# Fitting an antibody to ribosomal protein eL14

A lone phenylalanine, with a run of three arginines nearby, marks this site on large ribosomal subunit protein eL14 from Methanococcus maripaludis. The binder is an antibody Fv. All structures and outcomes here are computed, with nothing measured at the bench.

Target sequence: MAAIEVGRVCIKTLGREAGNTCVIVEVLDKNFVVIDGSVKRRRCNLKHVEPTDKKVDLEKAASTEEVKLALDAAGLL

Starting design: VH: QVQLVQSGAEVKKPGASVKVSCKASGYTFTNYHIHWVRQAPGQGLEWMGRINANNGATKYAPRLQDRVTMTRDTSTSTVYMELSSLRSEDTAVYYCARSEVYFDTLEYWGQGTTVTVSS VL: DVVMTQSPLSLPVTLGQPASISCKSSQSLQDDEGENRLNWFQQRPGQSPRRLIYEAPYRSSGVPDRFSGSGSGTDFTLKISRVEAEDVGVYYCMQHMYDPQTFGQGTRLEIK

Modelled complex:
């Protein structure tokens, strides 16, 4: 199982943005993370993302623009 | 260990102002909101507003908007709530509480500050 | 403002018996991702409120598993499976879907 951590690339599985690529930018607790990328930056229930085996390097406090650049550089946009 | 430590009890006359402090420790102060919630004697809880500790942005309950001001000092990791034009119905225990900026779940609370407004 | 209505307001319970507290909101608390923006707090006599449950069913760290939350939309329930003496206090629901954030009136739990 891919680790739940900052930089983990995920696919959103629920809601209006289902199917879109995102990355974990913060781990809040055992139930919730913050995601960004091809989704609007928001807290997200872990049940609503599917982690992939891919990871990108992100600086602490990475902006949405930095997240999108990292995903684009990894060929994931 | 997350802690929110509030200033001591206050006794005020009607028409005065009060400023209560809330000093945060045990976490990165600027990553969170601080909320203020008050409780009149024998009554329930009333949300007063919140401040973003990073940029100082505030949101106040409309009923208090004209009288409440929240500020923060990042160098001391302290939030202040000032309530002006005090009335007897402002007698309450005032709490500060921390939440994530992404949702307001109020996970950690201060010990409370009693403010008594009397003639 | 969203009105939060708790029932009952007073709840005498025999030690070891279950307790159930209802909280109803005047508007749906469900966000666009299906999460319910509803918290439960416990306030023991003379103490600050303590978050028990957040986002409807999720238990805060350190909260015993005899506490559980359920519900969605406008109807929510806090349950205590076996009441203990330390559970005496006032329980509040709070919505954080809309500003101003609002609390229920509180439910006073007492041992009879």
């Amino acid at each position: 199982m891919a680790a739940i951590e900052v930089g983990r690339v995920c696919i959103k599985t629920l809601g209006r943005e289902a199917g879109n690529t995102c990355v974990i930018v913060e781990v809040l607790d055992k139930n919730f993370v913050v995601i960004d990328g091809s989704v609007k930056r928001r807290r997200c229930n872990l049940k609503h993302v599917e982690p992939t085996d891919k990871k990108v390097d992100l600086e602490k406090a990475a902006s949405t623009e930095e997240v999108k650049l990292a995903l684009d550089a990894a060929g994931l946009l | 260990q997350v802690q929110l430590v509030q200033s001591g009890a206050e006794v005020k006359k009607p028409g005065a102002s009060v400023k209560v402090s809330c000093k945060a420790s045990g976490y990165t102060f600027t990553n969170y909101h601080i909320h203020w919630v008050r409780q009149a004697p024998g009554q329930g809880l009333e949300w007063m507003g919140r401040i973003n500790a990073n940029n100082g942005a505030t949101k106040y309950a409309p009923r208090l908007q004209d009288r409440v001001t929240m500020t923060r000092d990042t160098s001391t990791s302290t939030v202040y709530m000032e309530l002006s034009s005090l009335r007897s119905e402002d007698t309450a225990v005032y709490y500060c509480a921390r939440s994530e900026v992404y949702f307001d779940t109020l996970e950690y609370w201060g010990q409370g500050t009693t403010v008594t407004v009397s003639s | 403002d969203v009105v939060m209505t708790q029932s009952p307001l007073s709840l005498p319970v025999t030690l070891g018996q279950p307790a159930s507290i209802s909280c109803k909101s005047s508007q749906s608390l469900q966000d666009d991702e299906g999460e319910n923006r509803l918290n439960w707090f416990q306030q023991r006599p003379g103490q600050s409120p303590r978050r028990l449950i957040y986002e409807a069913p999720y238990r805060s760290s350190g909260v015993p598993d005899r506490f559980s939350g359920s519900g969605s939309g406008t109807d929510f329930t806090l349950k205590i499976s076996r009441v203990e003496a330390e559970d005496v206090g006032v329980y509040y629901c709070m919505q954080h879907m809309y500003d101003p954030q609002t609390f229920g009136q509180g439910t006073r739990l007492e041992i009879k």

Numbering is sequential along each chain. Binder residues are labelled heavy or light, and all others belong to the target. Each variant is built on and compared with the reference, the best design so far.

## 1. Heavy Y102W + heavy F103D + light Y58H

In CDR-H3, heavy Tyr102 lies against Val34, Arg41 and Arg43, and heavy Phe103 against Leu28 and Arg43. In CDR-L2, light Tyr58 contacts Asn31 and Phe32 and hydrogen-bonds to Asn45. What happens when all three rings are replaced?

Result: Predicted binding is far weaker, and no reliable pose emerges. An aspartate may suit hydrophobic Leu28 poorly, but the changes cannot be separated.

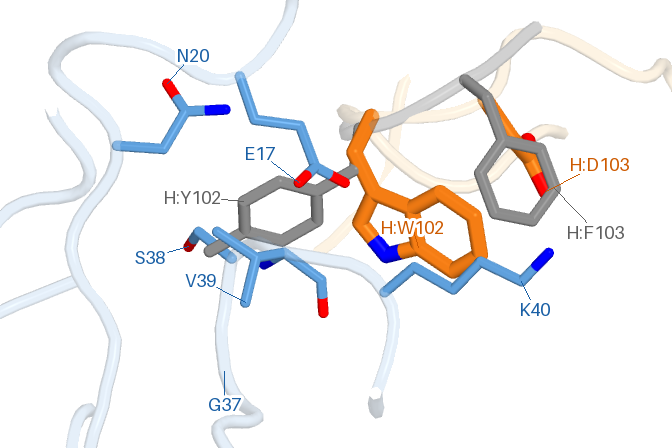
Heavy Y102W + heavy F103D near Glu17, Asn20 and Lys40, with the old binder overlaid on the new pose, old side chains gray, new ones orange and target residues blue. Only one of the repeated predictions is pictured each time, with dashes for its possible hydrogen bonds; the description keeps to bonds found in a majority of the models.

## 2. Light Y54L

Light Tyr54, a framework residue, hydrogen-bonds to Asp29 and Asn31 and rests against Asp29 and Phe32. How does leucine compare?

Result: The variant is a poorer predicted binder, and its placement is uncertain. Leucine has neither ring nor hydroxyl, so it probably gives up both flat packing and hydrogen bonds.

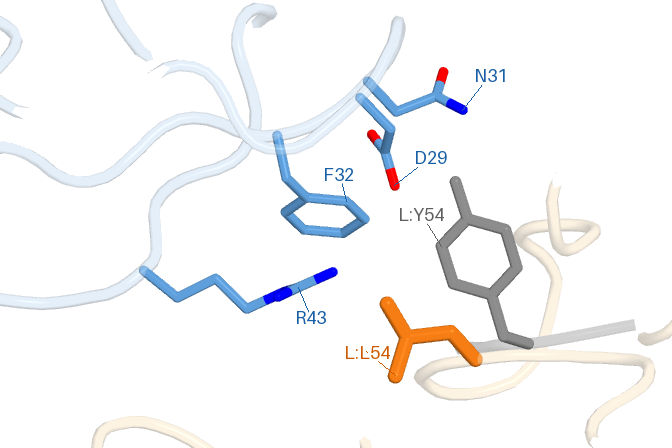
Light Y54L beside Asp29, Asn31, Phe32 and Arg43.

## 3. Light E33I + light Y58N

Light Glu33 in CDR-L1 forms salt bridges with Lys12 and Arg42, while light Tyr58 meets Asn31, Phe32 and Asn45. What do isoleucine and asparagine do in their places?

Result: The pair is computed to be highly unfavorable, leaving no trustworthy contacts to read. Removing an acid from between two basic residues is a plausible contributor.

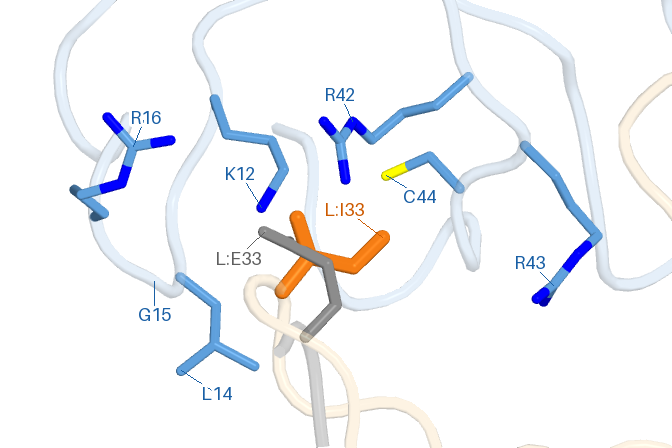
Light E33I with Lys12, Leu14, Arg16 and Arg42.

## 4. Light E33T + light Y54I + light Y58N

These changes replace the acid paired with Lys12 and Arg42 and both tyrosines touching Phe32. How do smaller, uncharged side chains fare?

Result: This is expected to be a much weaker binder. Its pose is unresolved, though lost charge pairing and lost aromatic packing could both matter.

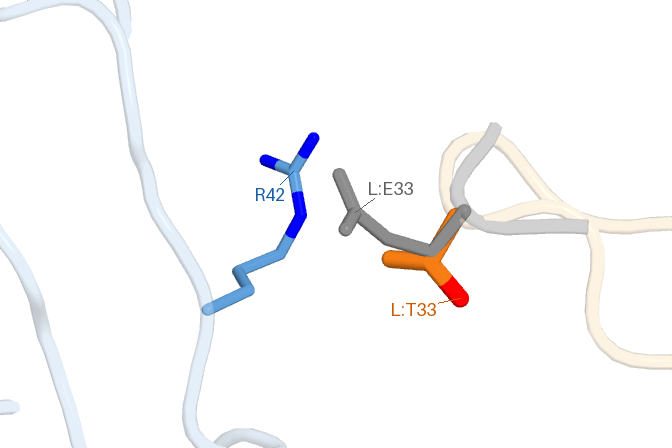
Light E33T near Arg42, with the old binder overlaid on the new pose.

## 5. Light D32Y + light E55Q + light Y58S

Light Asp32 in CDR-L1 pairs with Arg42. Light Glu55 in CDR-L2 pairs with Arg43 and, like light Tyr58, touches Phe32. What follows from three neutral, polar replacements?

Result: The variant is far inferior by the score and cannot be placed reliably. Neutralizing two acids may reduce attraction to the arginines, although the missing ring could also contribute.

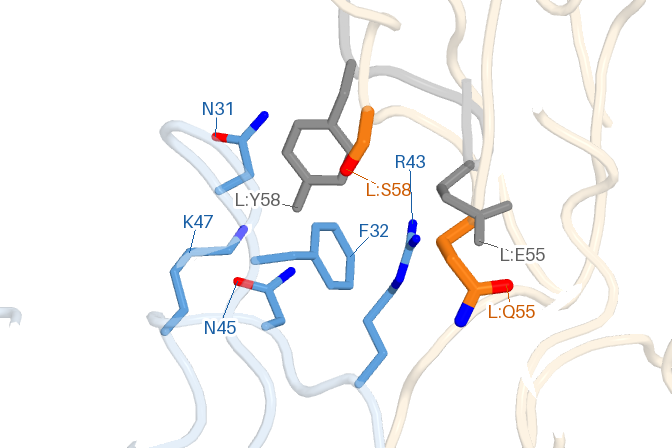
Light E55Q + light Y58S with Asn31, Phe32, Arg43 and Asn45.

## 6. Light E33D + light Y54L

Light Glu33 bridges Lys12 and Arg42, and light Tyr54 bonds to Asp29 and Asn31. What if the acid is shortened and the tyrosine becomes leucine?

Result: Predicted binding is weaker. Light Asp33 keeps both salt bridges, while light Leu54 touches Arg43 in place of the tyrosine's partners, and CDR-H3 loses contact with Leu28. Light Y54L alone gives a similar outcome, making it the likelier cause.

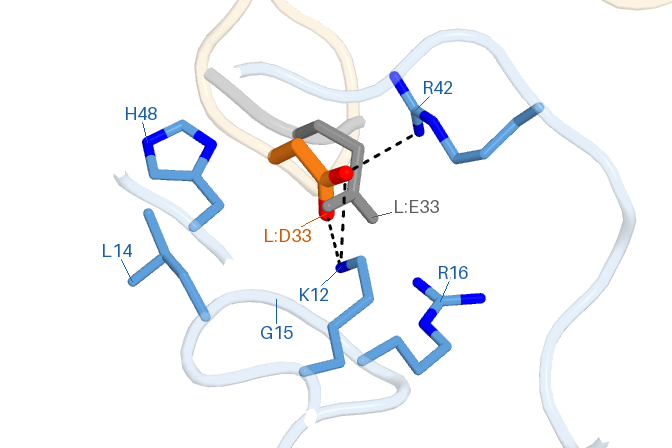
Light E33D among Lys12, Leu14, Arg42 and His48.

## 7. Light E55F + light Y58N

Light Glu55 meets Phe32 and Arg43, and light Tyr58 meets Asn31, Phe32 and Asn45. What comes of adding a ring at one position and removing it at the other?

Result: Predicted binding is essentially unchanged, and the reference stays. Light Phe55 lies against Phe32 and Arg43, light Asn58 only grazes Asn31 and Phe32, and heavy Tyr102 gains a backbone hydrogen bond to Arg43. The new contacts may offset those lost.

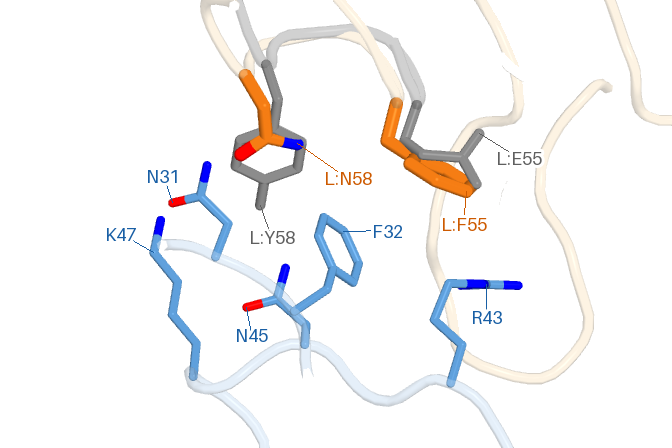
Light E55F + light Y58N around Asn31, Phe32, Arg43 and Asn45.

## 8. Light E35D

Light Glu35 in CDR-L1 touches Phe32 and Asn45, hydrogen-bonding to the latter. What is the effect of an acid one carbon shorter?

Result: The change is computed to be slightly favorable, and the variant becomes the reference. Light Asp35 keeps the Asn45 contacts and leaves Phe32. A less flexible side chain may hold the same hydrogen bond at lower cost.

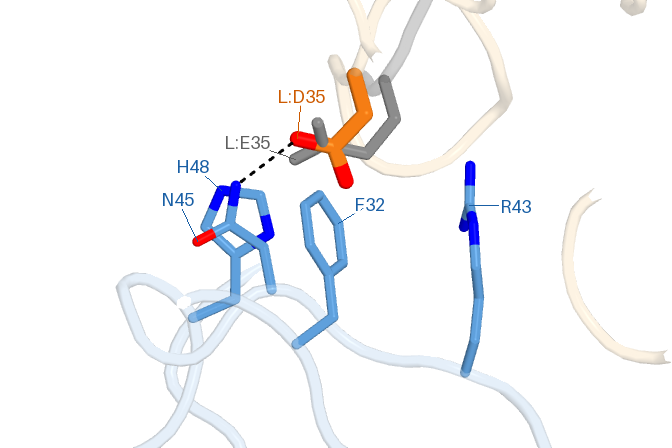
Light E35D near Phe32, Arg43, Asn45 and His48.

## 9. Heavy N31D

Heavy Asn31 in CDR-H1 has no consistent contact with the target. Does a negative charge here matter?

Result: The variant is about level by the score and is not kept. Heavy Asp31 finds no lasting partner either, which probably explains the tie despite some shifts in CDR-H3 packing.

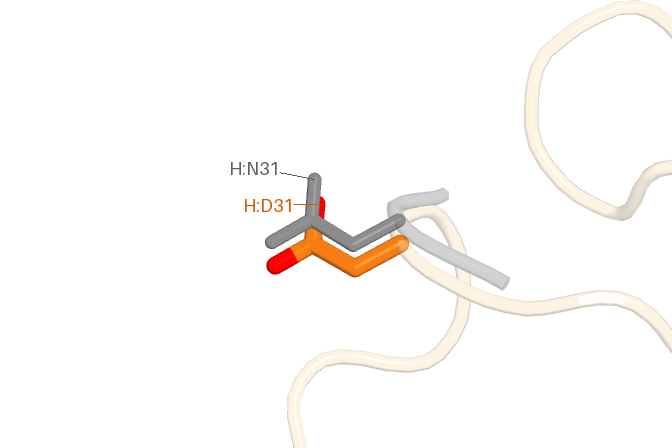
Heavy N31D, with no target residue close enough to draw.

## 10. Light D31Y + light Y54E + light E55Q

In the reference, light Asp31 in CDR-L1 and light Glu55 both form salt bridges with Arg43, while light Tyr54 contacts Asp29, Asn31 and Phe32. How does rearranging the acids and the ring play out?

Result: It yields a much poorer predicted binder with no dependable pose. Arg43 presumably loses its charge partners, and light Glu54 may repel Asp29.

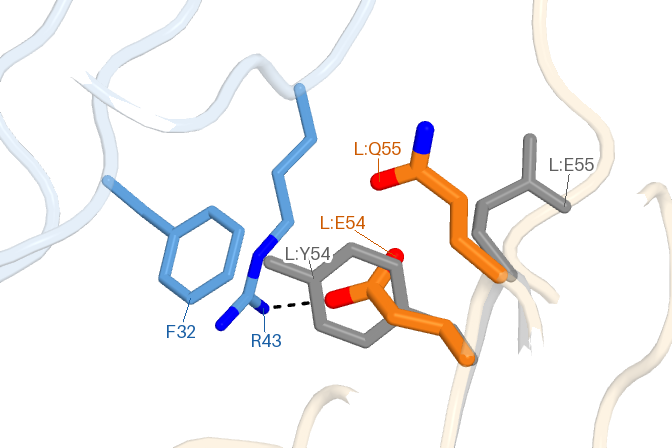
Light Y54E + light E55Q near Phe32 and Arg43, with the old binder overlaid on the new pose.

## 11. Heavy F103M + light E33D + light R37Y

Heavy Phe103 contacts Leu28 and Arg43, and light Glu33 pairs with Lys12 and Arg42. Light Arg37 in CDR-L1 touches Arg43, its positive charge close to that residue and Arg42. What do methionine, aspartate and tyrosine bring?

Result: Predicted binding is far stronger, and all three changes enter the reference. Heavy Met103 nestles against Leu28 and Phe32, light Asp33 keeps both salt bridges and touches His48, and light Tyr37 rests on Arg43 and hydrogen-bonds to it. Arg42 also trades light Asp32 for light Asp31 as a partner. Replacing charge repulsion with a hydrogen bond is a plausible explanation, but no variant isolates it.

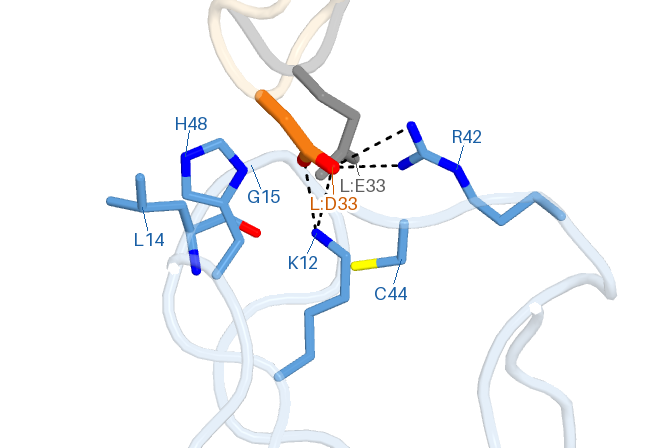
Light E33D with Lys12, Arg42, Cys44 and His48.

## 12. Heavy E100Q + heavy M103L

Heavy Glu100 in CDR-H3 touches Leu28 and sits near Glu26, another acid. Heavy Met103 contacts Leu28 and Phe32. How do an amide and a branched hydrocarbon compare?

Result: The variant is slightly superior by the score and takes over as the reference. Heavy Gln100 adds a hydrogen bond to the Leu28 backbone, heavy Leu103 keeps both hydrophobic partners, and heavy Tyr102 picks up Leu28 and Arg43. Less repulsion from Glu26 may help, though either change could account for the gain.

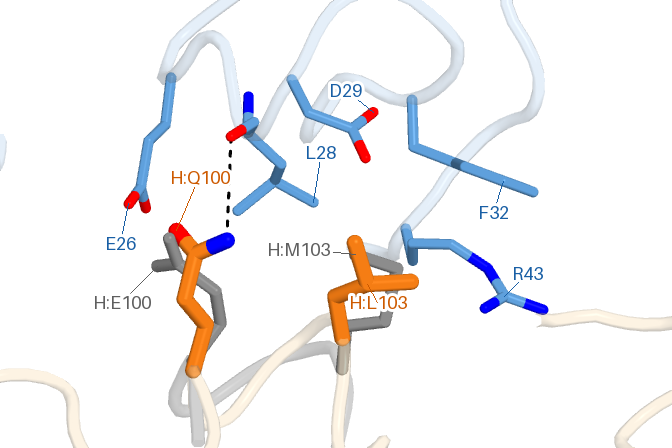
Heavy E100Q + heavy M103L beside Glu26, Leu28 and Phe32.

## 13. Heavy Q100V + light D35S

Heavy Gln100 hydrogen-bonds to the Leu28 backbone, and light Asp35 to Asn45. What happens with valine and serine?

Result: The design is expected to be a far weaker binder. Heavy Val100 only brushes Leu28, and light Ser35 makes faint contact with Phe32, Arg43 and Asn45. Both hydrogen bonds disappear, as do the salt bridges of light Asp33, suggesting a disturbance beyond the changed positions.

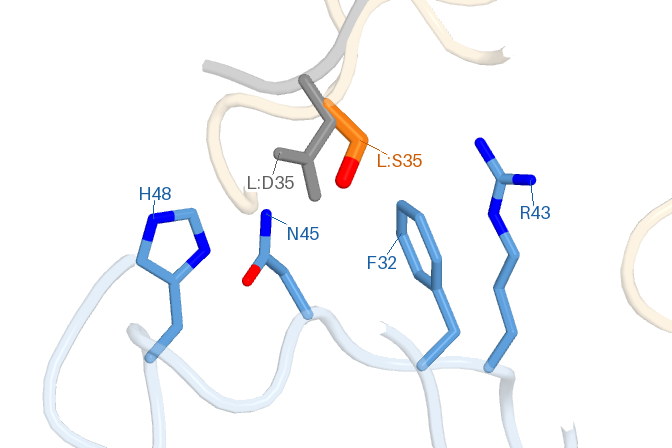
Light D35S near Phe32, Arg43, Asn45 and His48.

## 14. Light Y58V

Light Tyr58 lies against Asn31 and Phe32 and hydrogen-bonds to Asn45. How does valine serve here?

Result: The change is computed to be strongly unfavorable. Light Val58 scarcely reaches Asn31 and Phe32, and the hydrogen bonds from light Asp35 to Asn45 and light Tyr54 to Asn31 also vanish. The ring may brace this patch. Its loss is tolerated in variant 7, perhaps because light Phe55 supplies another ring against Phe32.

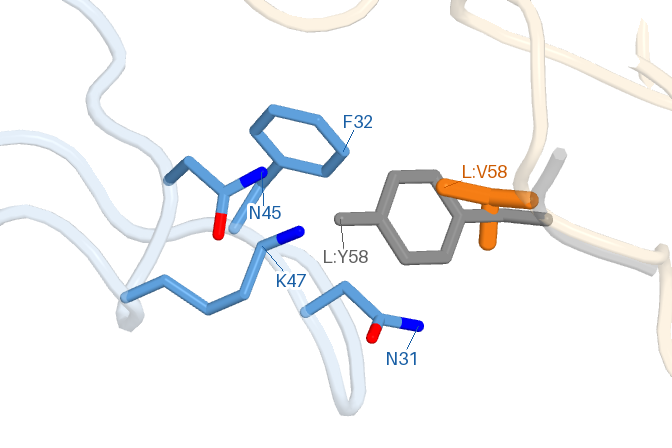
Light Y58V with Asn31, Phe32, Asn45 and Lys47.

## The final design

Variant 12 is the best overall and a far better predicted binder than the start. It carries heavy E100Q + heavy F103L + light E33D + light E35D + light R37Y.

Final sequence: VH: QVQLVQSGAEVKKPGASVKVSCKASGYTFTNYHIHWVRQAPGQGLEWMGRINANNGATKYAPRLQDRVTMTRDTSTSTVYMELSSLRSEDTAVYYCARSQVYLDTLEYWGQGTTVTVSS VL: DVVMTQSPLSLPVTLGQPASISCKSSQSLQDDDGDNYLNWFQQRPGQSPRRLIYEAPYRSSGVPDRFSGSGSGTDFTLKISRVEAEDVGVYYCMQHMYDPQTFGQGTRLEIK

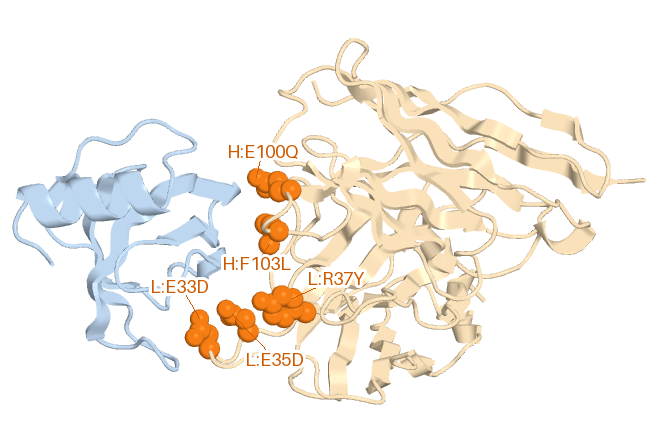
The whole final complex, with the target pale blue, the binder pale orange and side chains that differ from the start as orange spheres.

## What this target wants

At the basic patch, the predictions favor an acid at light 33 for Lys12 and Arg42. Arg43 is met by light Glu55 and light Tyr37, though the support for that tyrosine comes from a combined change. At light 35, aspartate is slightly preferred to glutamate as the partner for Asn45.

Around Phe32, they favor tyrosines at light 54 and light 58, which combine ring packing with hydrogen bonds to Asp29, Asn31 and Asn45. Around Leu28, the favored combination is a neutral hydrogen-bonding side chain at heavy 100 and an aliphatic one at heavy 103, with heavy Tyr102 reaching across to Val34 and the arginines.

The predictions argue against removing either of those tyrosines at Phe32 without replacing its packing, and against stripping several polar contacts at once. More tentatively, they discourage positive charge beside Arg42 and Arg43, and acids beside Glu26, Leu28 or Asp29.